Client: The target is a CENP-V/GFA domain-containing protein from leotiomyceta.

Target sequence: MPTGGCFCGNIKIEYSGEPAMTALCHCADCRKISGGNYSNNFVVPSSNFKVTQGTPKEISKTADSGKSITSCFCPDCGTTLFRYGDTFGGIDGMRIIKAGVLDDVNLLHNTKPGAELFAPERIKWIPALDGAGQVDAMPPPS

Starting binder: SPTYEEVKKMSLEEQDQFFSNEYKDFMQYMKENAKKKGGKKKLKKERQAFFAPMFALQFKLDKDQ

Here is the predicted structure of the unmutated complex.
Amino acid sequence: MPTGGCFCGNIKIEYSGEPAMTALCHCADCRKISGGNYSNNFVVPSSNFKVTQGTPKEISKTADSGKSITSCFCPDCGTTLFRYGDTFGGIDGMRIIKAGVLDDVNLLHNTKPGAELFAPERIKWIPALDGAGQVDAMPPPS
Amino acid sequence: SPTYEEVKKMSLEEQDQFFSNEYKDFMQYMKENAKKKGGKKKLKKERQAFFAPMFALQFKLDKDQ
């Protein structure tokens, strides 16, 4: 079972099974959350995910609809470990793991993201990943 | 399938039902096809192709609402 943790080691997580999706996300929120030009994400069902040590602090952004997305981070070192939201399709919740917190570097080497989300917002000097689905959040006009 | 603008015009309840139906139908498809020879490789590709645009659409709707 893949494991991960924050920079200071106070919070540990694990997941099981195959992720439902792996993706880079180029949206502005992901740049702010990650502190980098994009996020790398392993999306897993909540039933396949647990916090095994420590208690992440949560911060939520609530839309006018009342729906929210929550970032879960270490209050001691600031590392964002995962996010979740009410709105991911009525599946029993997903956990959006930030891939960089996972411990096994070979897992990261061997898991090229399957998609790039908000691809038109990719910072222009970053090349597209070959073979990854290039996803625009706005469908083309029919 | 509906456009982003068509989904955005739905009520929140209609949006929830739309996504729930799409995920339910896809999960049923996955379950039925997991039993076939070579299905694991095929399903991995199809899982990515389904979830990535659905998550992007949901993120966009959450951001715009």

Consultant: All structures and outcomes here are computed, with each effect coming from a comparison of predicted interfaces and nothing measured.

Client: Does L12F/R47N in the binder weaken its interaction with the target?

Consultant: Yes, it weakens the predicted interaction. The changes enlarge a hydrophobic side chain in helix 2 and remove a positive charge from helix 3. Neither version docks convincingly, so contacts cannot explain the loss. The starting design stays as the parent, the best so far, on which each round builds.

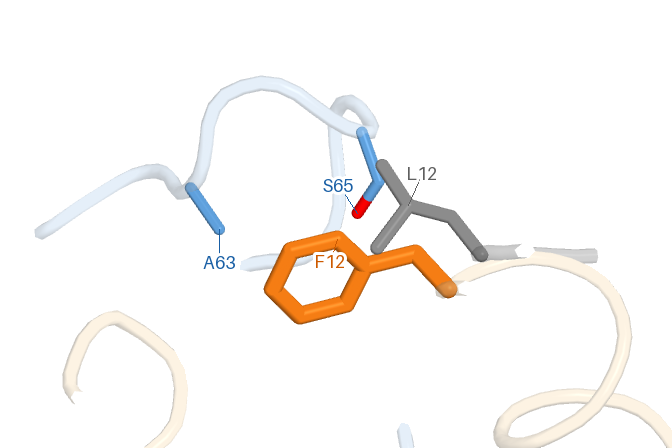
L12F near target A63 and S65, with the old binder laid onto the new pose, the old side chain gray, the new one orange and target residues blue. Here and below, any dashes link polar atoms that lie close in one sampled model; a bond that most other predictions lack is treated as absent in the text.

Client: Say whether D16W/F59A raises binding.

Consultant: It doesn't; it lowers predicted binding. Helix 2 trades an acid for a bulky aromatic, while helix 3 loses a ring. The pose remains uncertain, and neither change can be singled out.

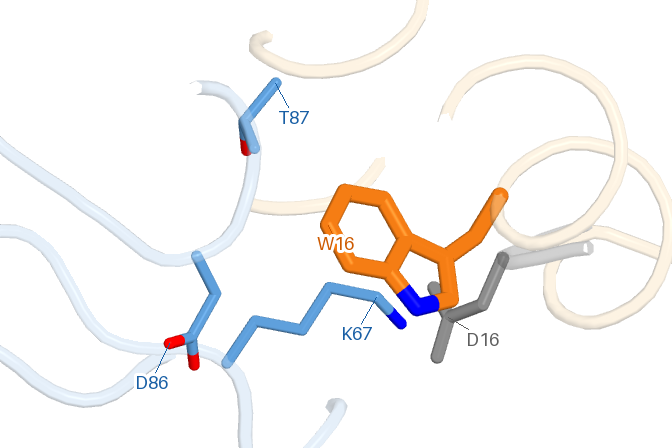
D16W near target K67, D86 and T87, with the old binder overlaid on the new pose.

Client: Give me a call on A56Y/K60F: keep, cut, or indifferent?

Consultant: Cut; modelled binding worsens. These put aromatic rings a turn apart on helix 3, but the added hydrophobic surface yields no reliable placement on the target.

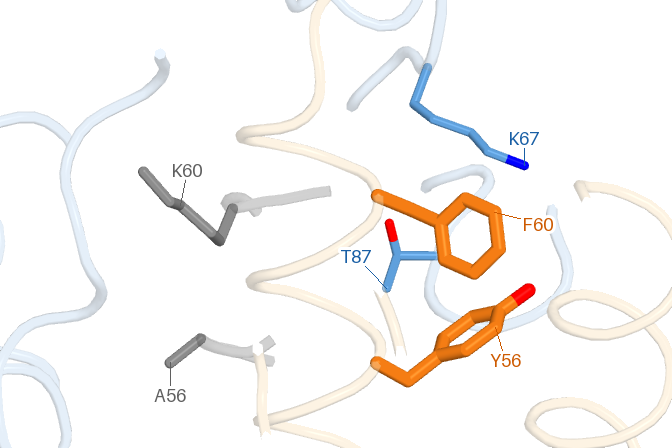
A56Y/K60F near target K67 and T87, with the old binder overlaid on the new pose.

Client: Does A56L alone weaken the interaction?

Consultant: Yes, it is predicted to. Leucine, like tyrosine, is larger than alanine, so this position may prefer a small side chain. Without a trustworthy pose, that is only a guess.

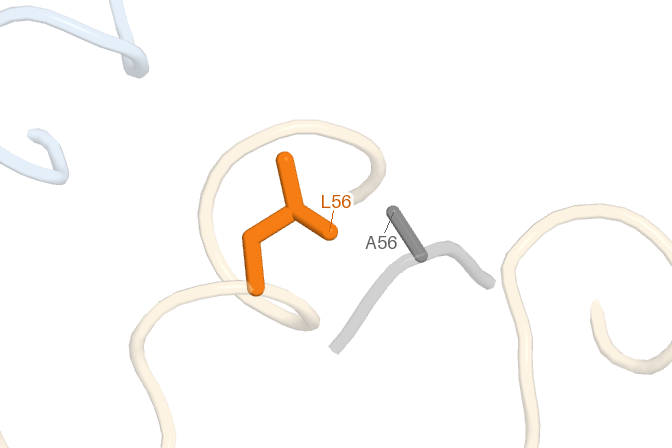
A56L, with the old binder overlaid on the new pose and no target residue close enough to draw.

Client: Say whether F55M raises binding.

Consultant: It doesn't; computed binding is about flat. A flexible side chain replaces a ring in helix 3 and keeps the position hydrophobic. Docking is still unresolved, and the parent keeps F55.

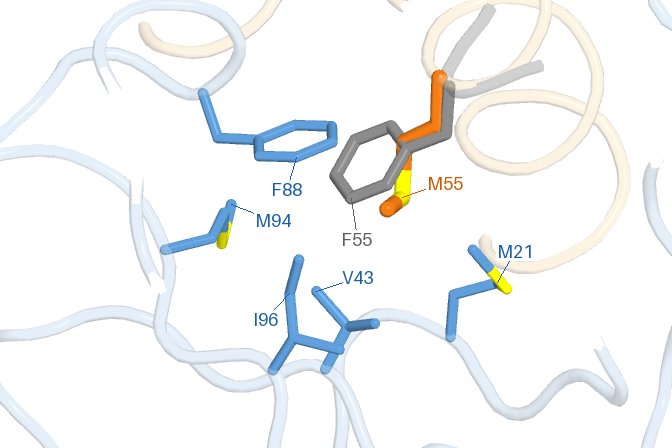
F55M with target M21, V43, F88, M94 and I96.

Client: What's your call on F55K/Q65A: keep, cut, or indifferent?

Consultant: Cut; predicted binding worsens. Since methionine is tolerated at 55, a charge there may be the trouble. But the binder's terminal glutamine is shortened too, and there are no dependable contacts to consult.

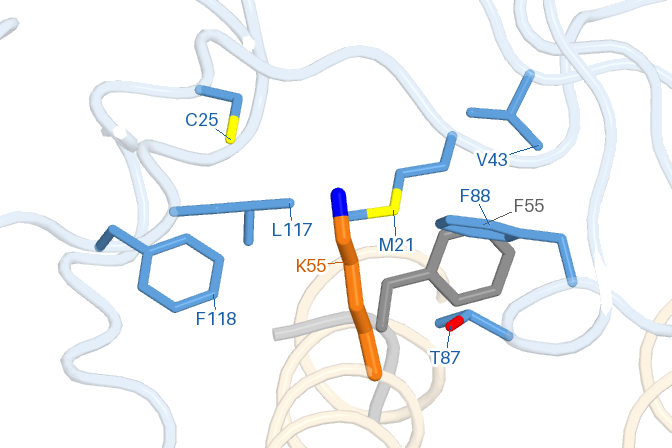
F55K with target M21, V43, F88, L117 and F118 among its neighbors.

Client: Does Y23W/D62E weaken the interaction?

Consultant: Yes, the modelled interaction weakens. Both changes preserve character while adding size, to an aromatic in helix 2 and an acid in helix 3. The binder still has no settled position, so the cause is unclear.

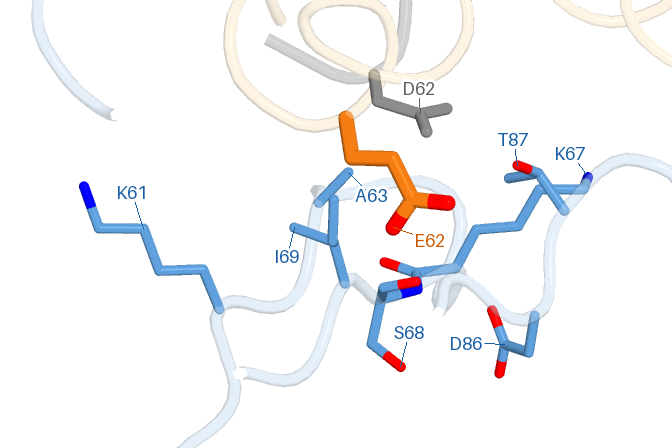
D62E with target K61, A63, K67, I69 and T87 among its neighbors.

Client: Say whether F59M/K63R raises binding.

Consultant: It does, in the prediction, and this becomes the parent. An uncertain pose gives way to a defined one. In helix 3, M59 rests against target F88 and F118, while R63 lies against F118 and forms a salt bridge with target E121. Methionine may flex to fit between the rings, and arginine suits an aromatic beside an acid. This round cannot divide the credit.

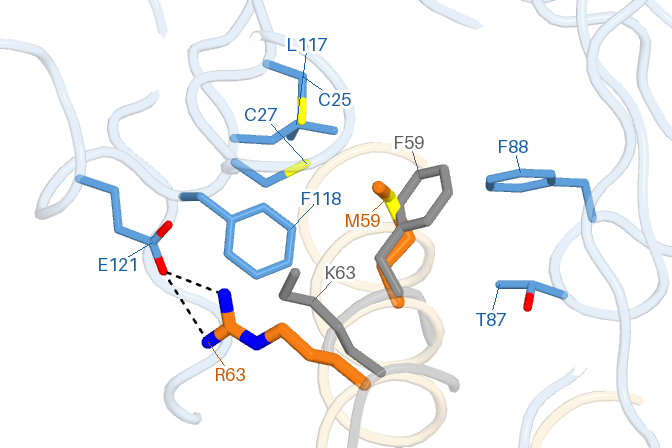
F59M/K63R with target C27, F88, L117, F118 and E121 among their neighbors.

Client: Keep, cut, or indifferent on A56E/R63M?

Consultant: Cut; expected binding worsens. Binder A56 touches target A137. Glutamate spreads further, onto target L117, F118, V135 and D136, and hydrogen-bonds to the backbone of F118 and A137. Binder M63 retains target F118 and adds C27 and D29, but loses the E121 salt bridge. That loss, or the cost of partly burying an acid at 56, may outweigh the extra contacts.

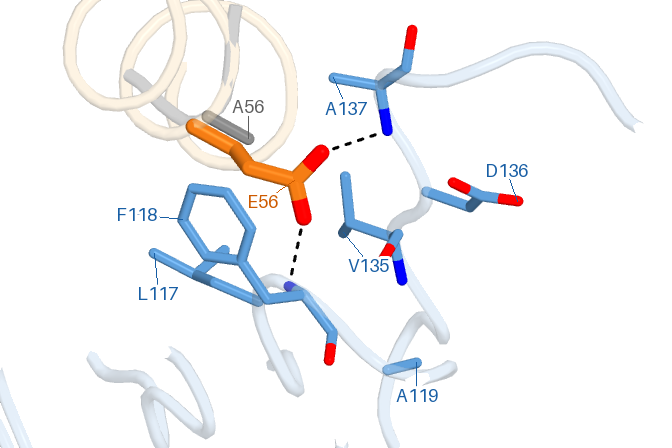
A56E with target L117, F118, V135, D136 and A137 among its neighbors.

Client: Does R63K weaken the interaction?

Consultant: Yes, it weakens the computed interaction. Lysine only grazes target C27 and E121, giving up both the salt bridge and the packing on target F118. This isolates the arginine's value: positive charge alone is not enough. Its longer reach and flat guanidinium group probably let it engage acid and ring together.

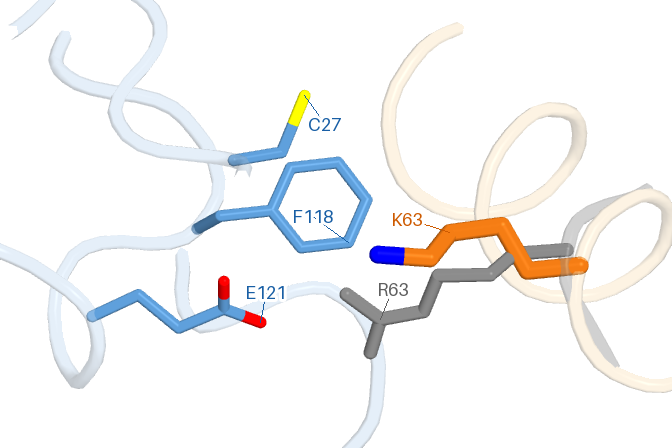
R63K with target C27, F118 and E121.

Client: Say whether A49M raises binding.

Consultant: It doesn't; predicted binding is essentially level. This alanine in helix 3 has no lasting contact with the target, and methionine merely brushes target P140. The position seems peripheral, and the parent stands.

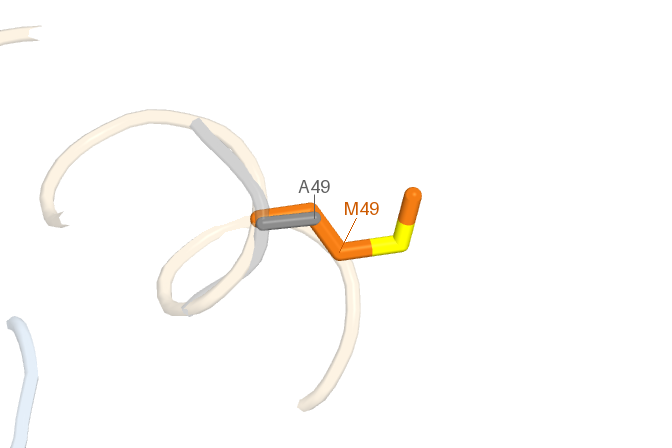
A49M, with no target residue near enough to be shown.

Client: Give me a call on P53N.

Consultant: Keep; modelled binding improves, making this the parent. Proline skims target V135, and asparagine does little more, skimming V135 and P140. The gains lie elsewhere: binder R47 forms a salt bridge with target E18, binder A52 meets target M21, and binder F55 meets target I96. Proline cannot donate a backbone hydrogen bond, so replacing it may let helix 3 seat better.

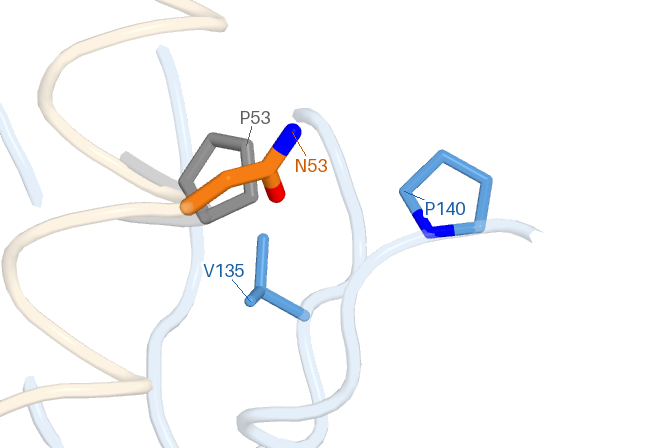
P53N with target V135 and P140.

Client: Does T3S/L12V weaken the interaction?

Consultant: No, the predicted interaction tightens, and both changes carry forward. In the binder's opening loop, serine loses threonine's faint touch on target P139. In helix 2, valine sits against target S65 as leucine does. Both side chains shrink, but the contacts don't account for the gain.

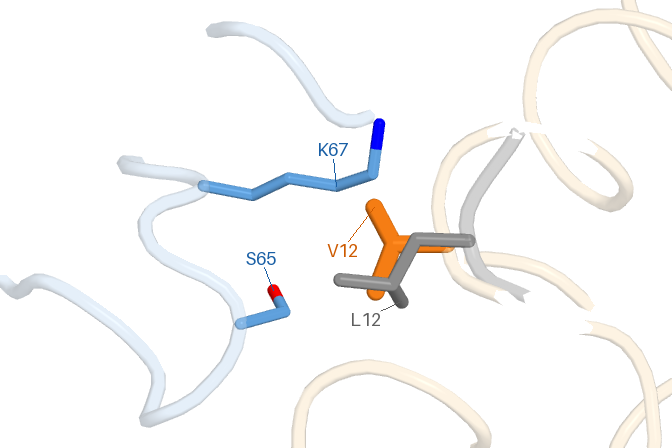
L12V with target S65 and K67.

Client: Say whether Q48E/D62L raises binding.

Consultant: It doesn't; computed binding is about flat, so the parent stays. Binder E48 keeps glutamine's packing on target M21 and G114 and its hydrogen bond to the target T22 backbone, adding another to T22. Binder L62 abandons aspartate's hydrogen bond and packing with target T87 for target A63, K67, S68 and I69. Binder Q58 also gains target F88, and binder M59 gains target I69. The gains and losses may cancel.

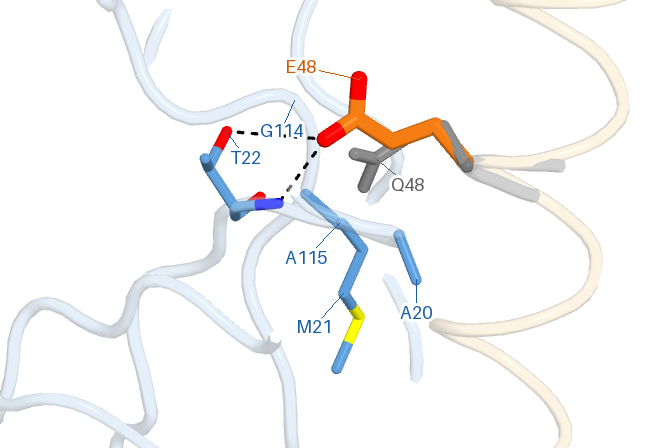
Q48E with target A20, M21, T22, G114 and A115.

Client: And K9A/D62Y: keep, cut, or indifferent?

Consultant: Keep; predicted binding improves, and this is the new parent. Position 9, in helix 1, makes no steady target contact either way. Binder Y62 leaves target T87 for the same patch as leucine, A63, K67, S68 and I69, and also hydrogen-bonds to the target K61 backbone. Binder M59 picks up target I69, and binder Q65 pairs backbone to backbone with target S65. A ring tipped with a hydroxyl plausibly suits this partly polar patch, though K9A may contribute.

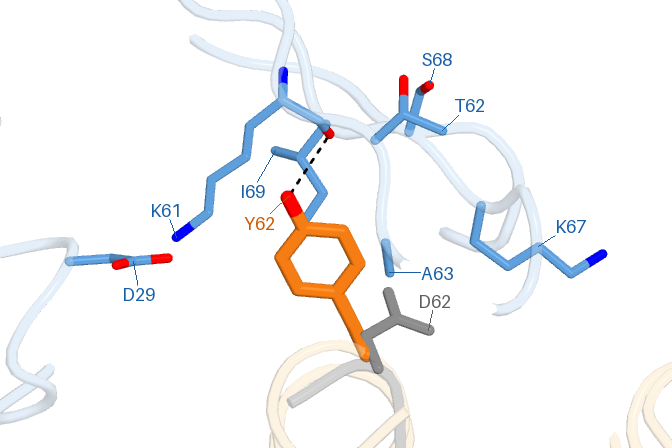
D62Y with target K61, A63, K67, S68 and I69 among its neighbors.

Client: Does D16Q/R47Y weaken the interaction?

Consultant: Yes, the predicted interaction is far weaker. Binder D16 loses its salt bridge with target K67, and binder R47 loses its bridge with target E18 and its packing on target A20. Neither replacement holds a steady contact. Binder V12, Y23 and K44 also let go of target S65, G89 and E18, respectively. New contacts from binder S1, V7 and N53 to target P141, P139 and M138 don't compensate. The charge pairs probably hold the binder in register, though their separate shares are unknown.

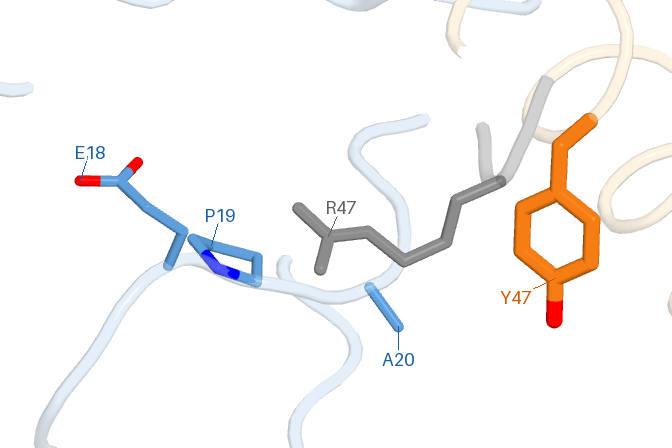
R47Y with target E18, P19 and A20.

Client: Which design comes out best overall?

Consultant: The one carrying T3S/K9A/L12V/P53N/F59M/D62Y/K63R. It has a confident modelled interface, and its predicted binding is far better than the starting design's.

Final binder: SPSYEEVKAMSVEEQDQFFSNEYKDFMQYMKENAKKKGGKKKLKKERQAFFANMFALQMKLYRDQ

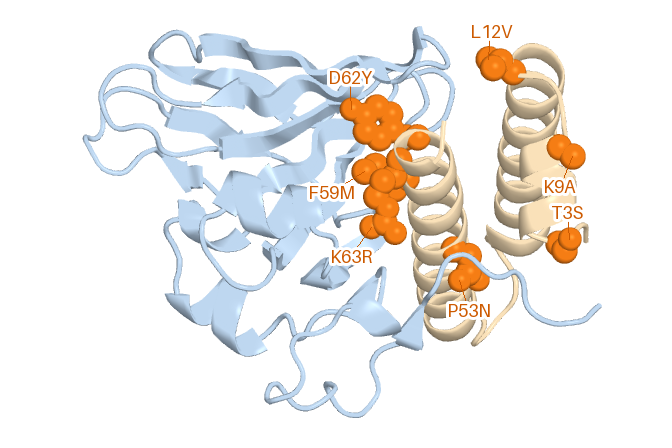
The whole final complex, with the target pale blue, the binder pale orange and side chains that differ from the start as orange spheres.

Client: What does this target want from a binder?

Consultant: The predictions favor a long helix presenting a hydrophobic face. Binder F51, A52 and F55 gather around target M21, with F55 also reaching target V43, F88, M94 and I96. Binder M59 continues that face across target I69, F88 and F118.

Around it, they favor matched charges: arginine at binder 63 for target E121 and F118, binder K44 and R47 for target E18, and binder D16 for target K67. Tyrosine at binder 62 combines packing with a hydrogen bond to the target backbone, while binder Q48 and Q58 bond to the backbone of target T22 and T87.

They disfavor lysine at binder 63, proline at 53, and removing the charges at 16 and 47 together. More tentatively, they argue against charge at 55 and anything larger than alanine at 56. Extra contacts alone do not assure better predicted binding, especially when a salt bridge is lost along the way.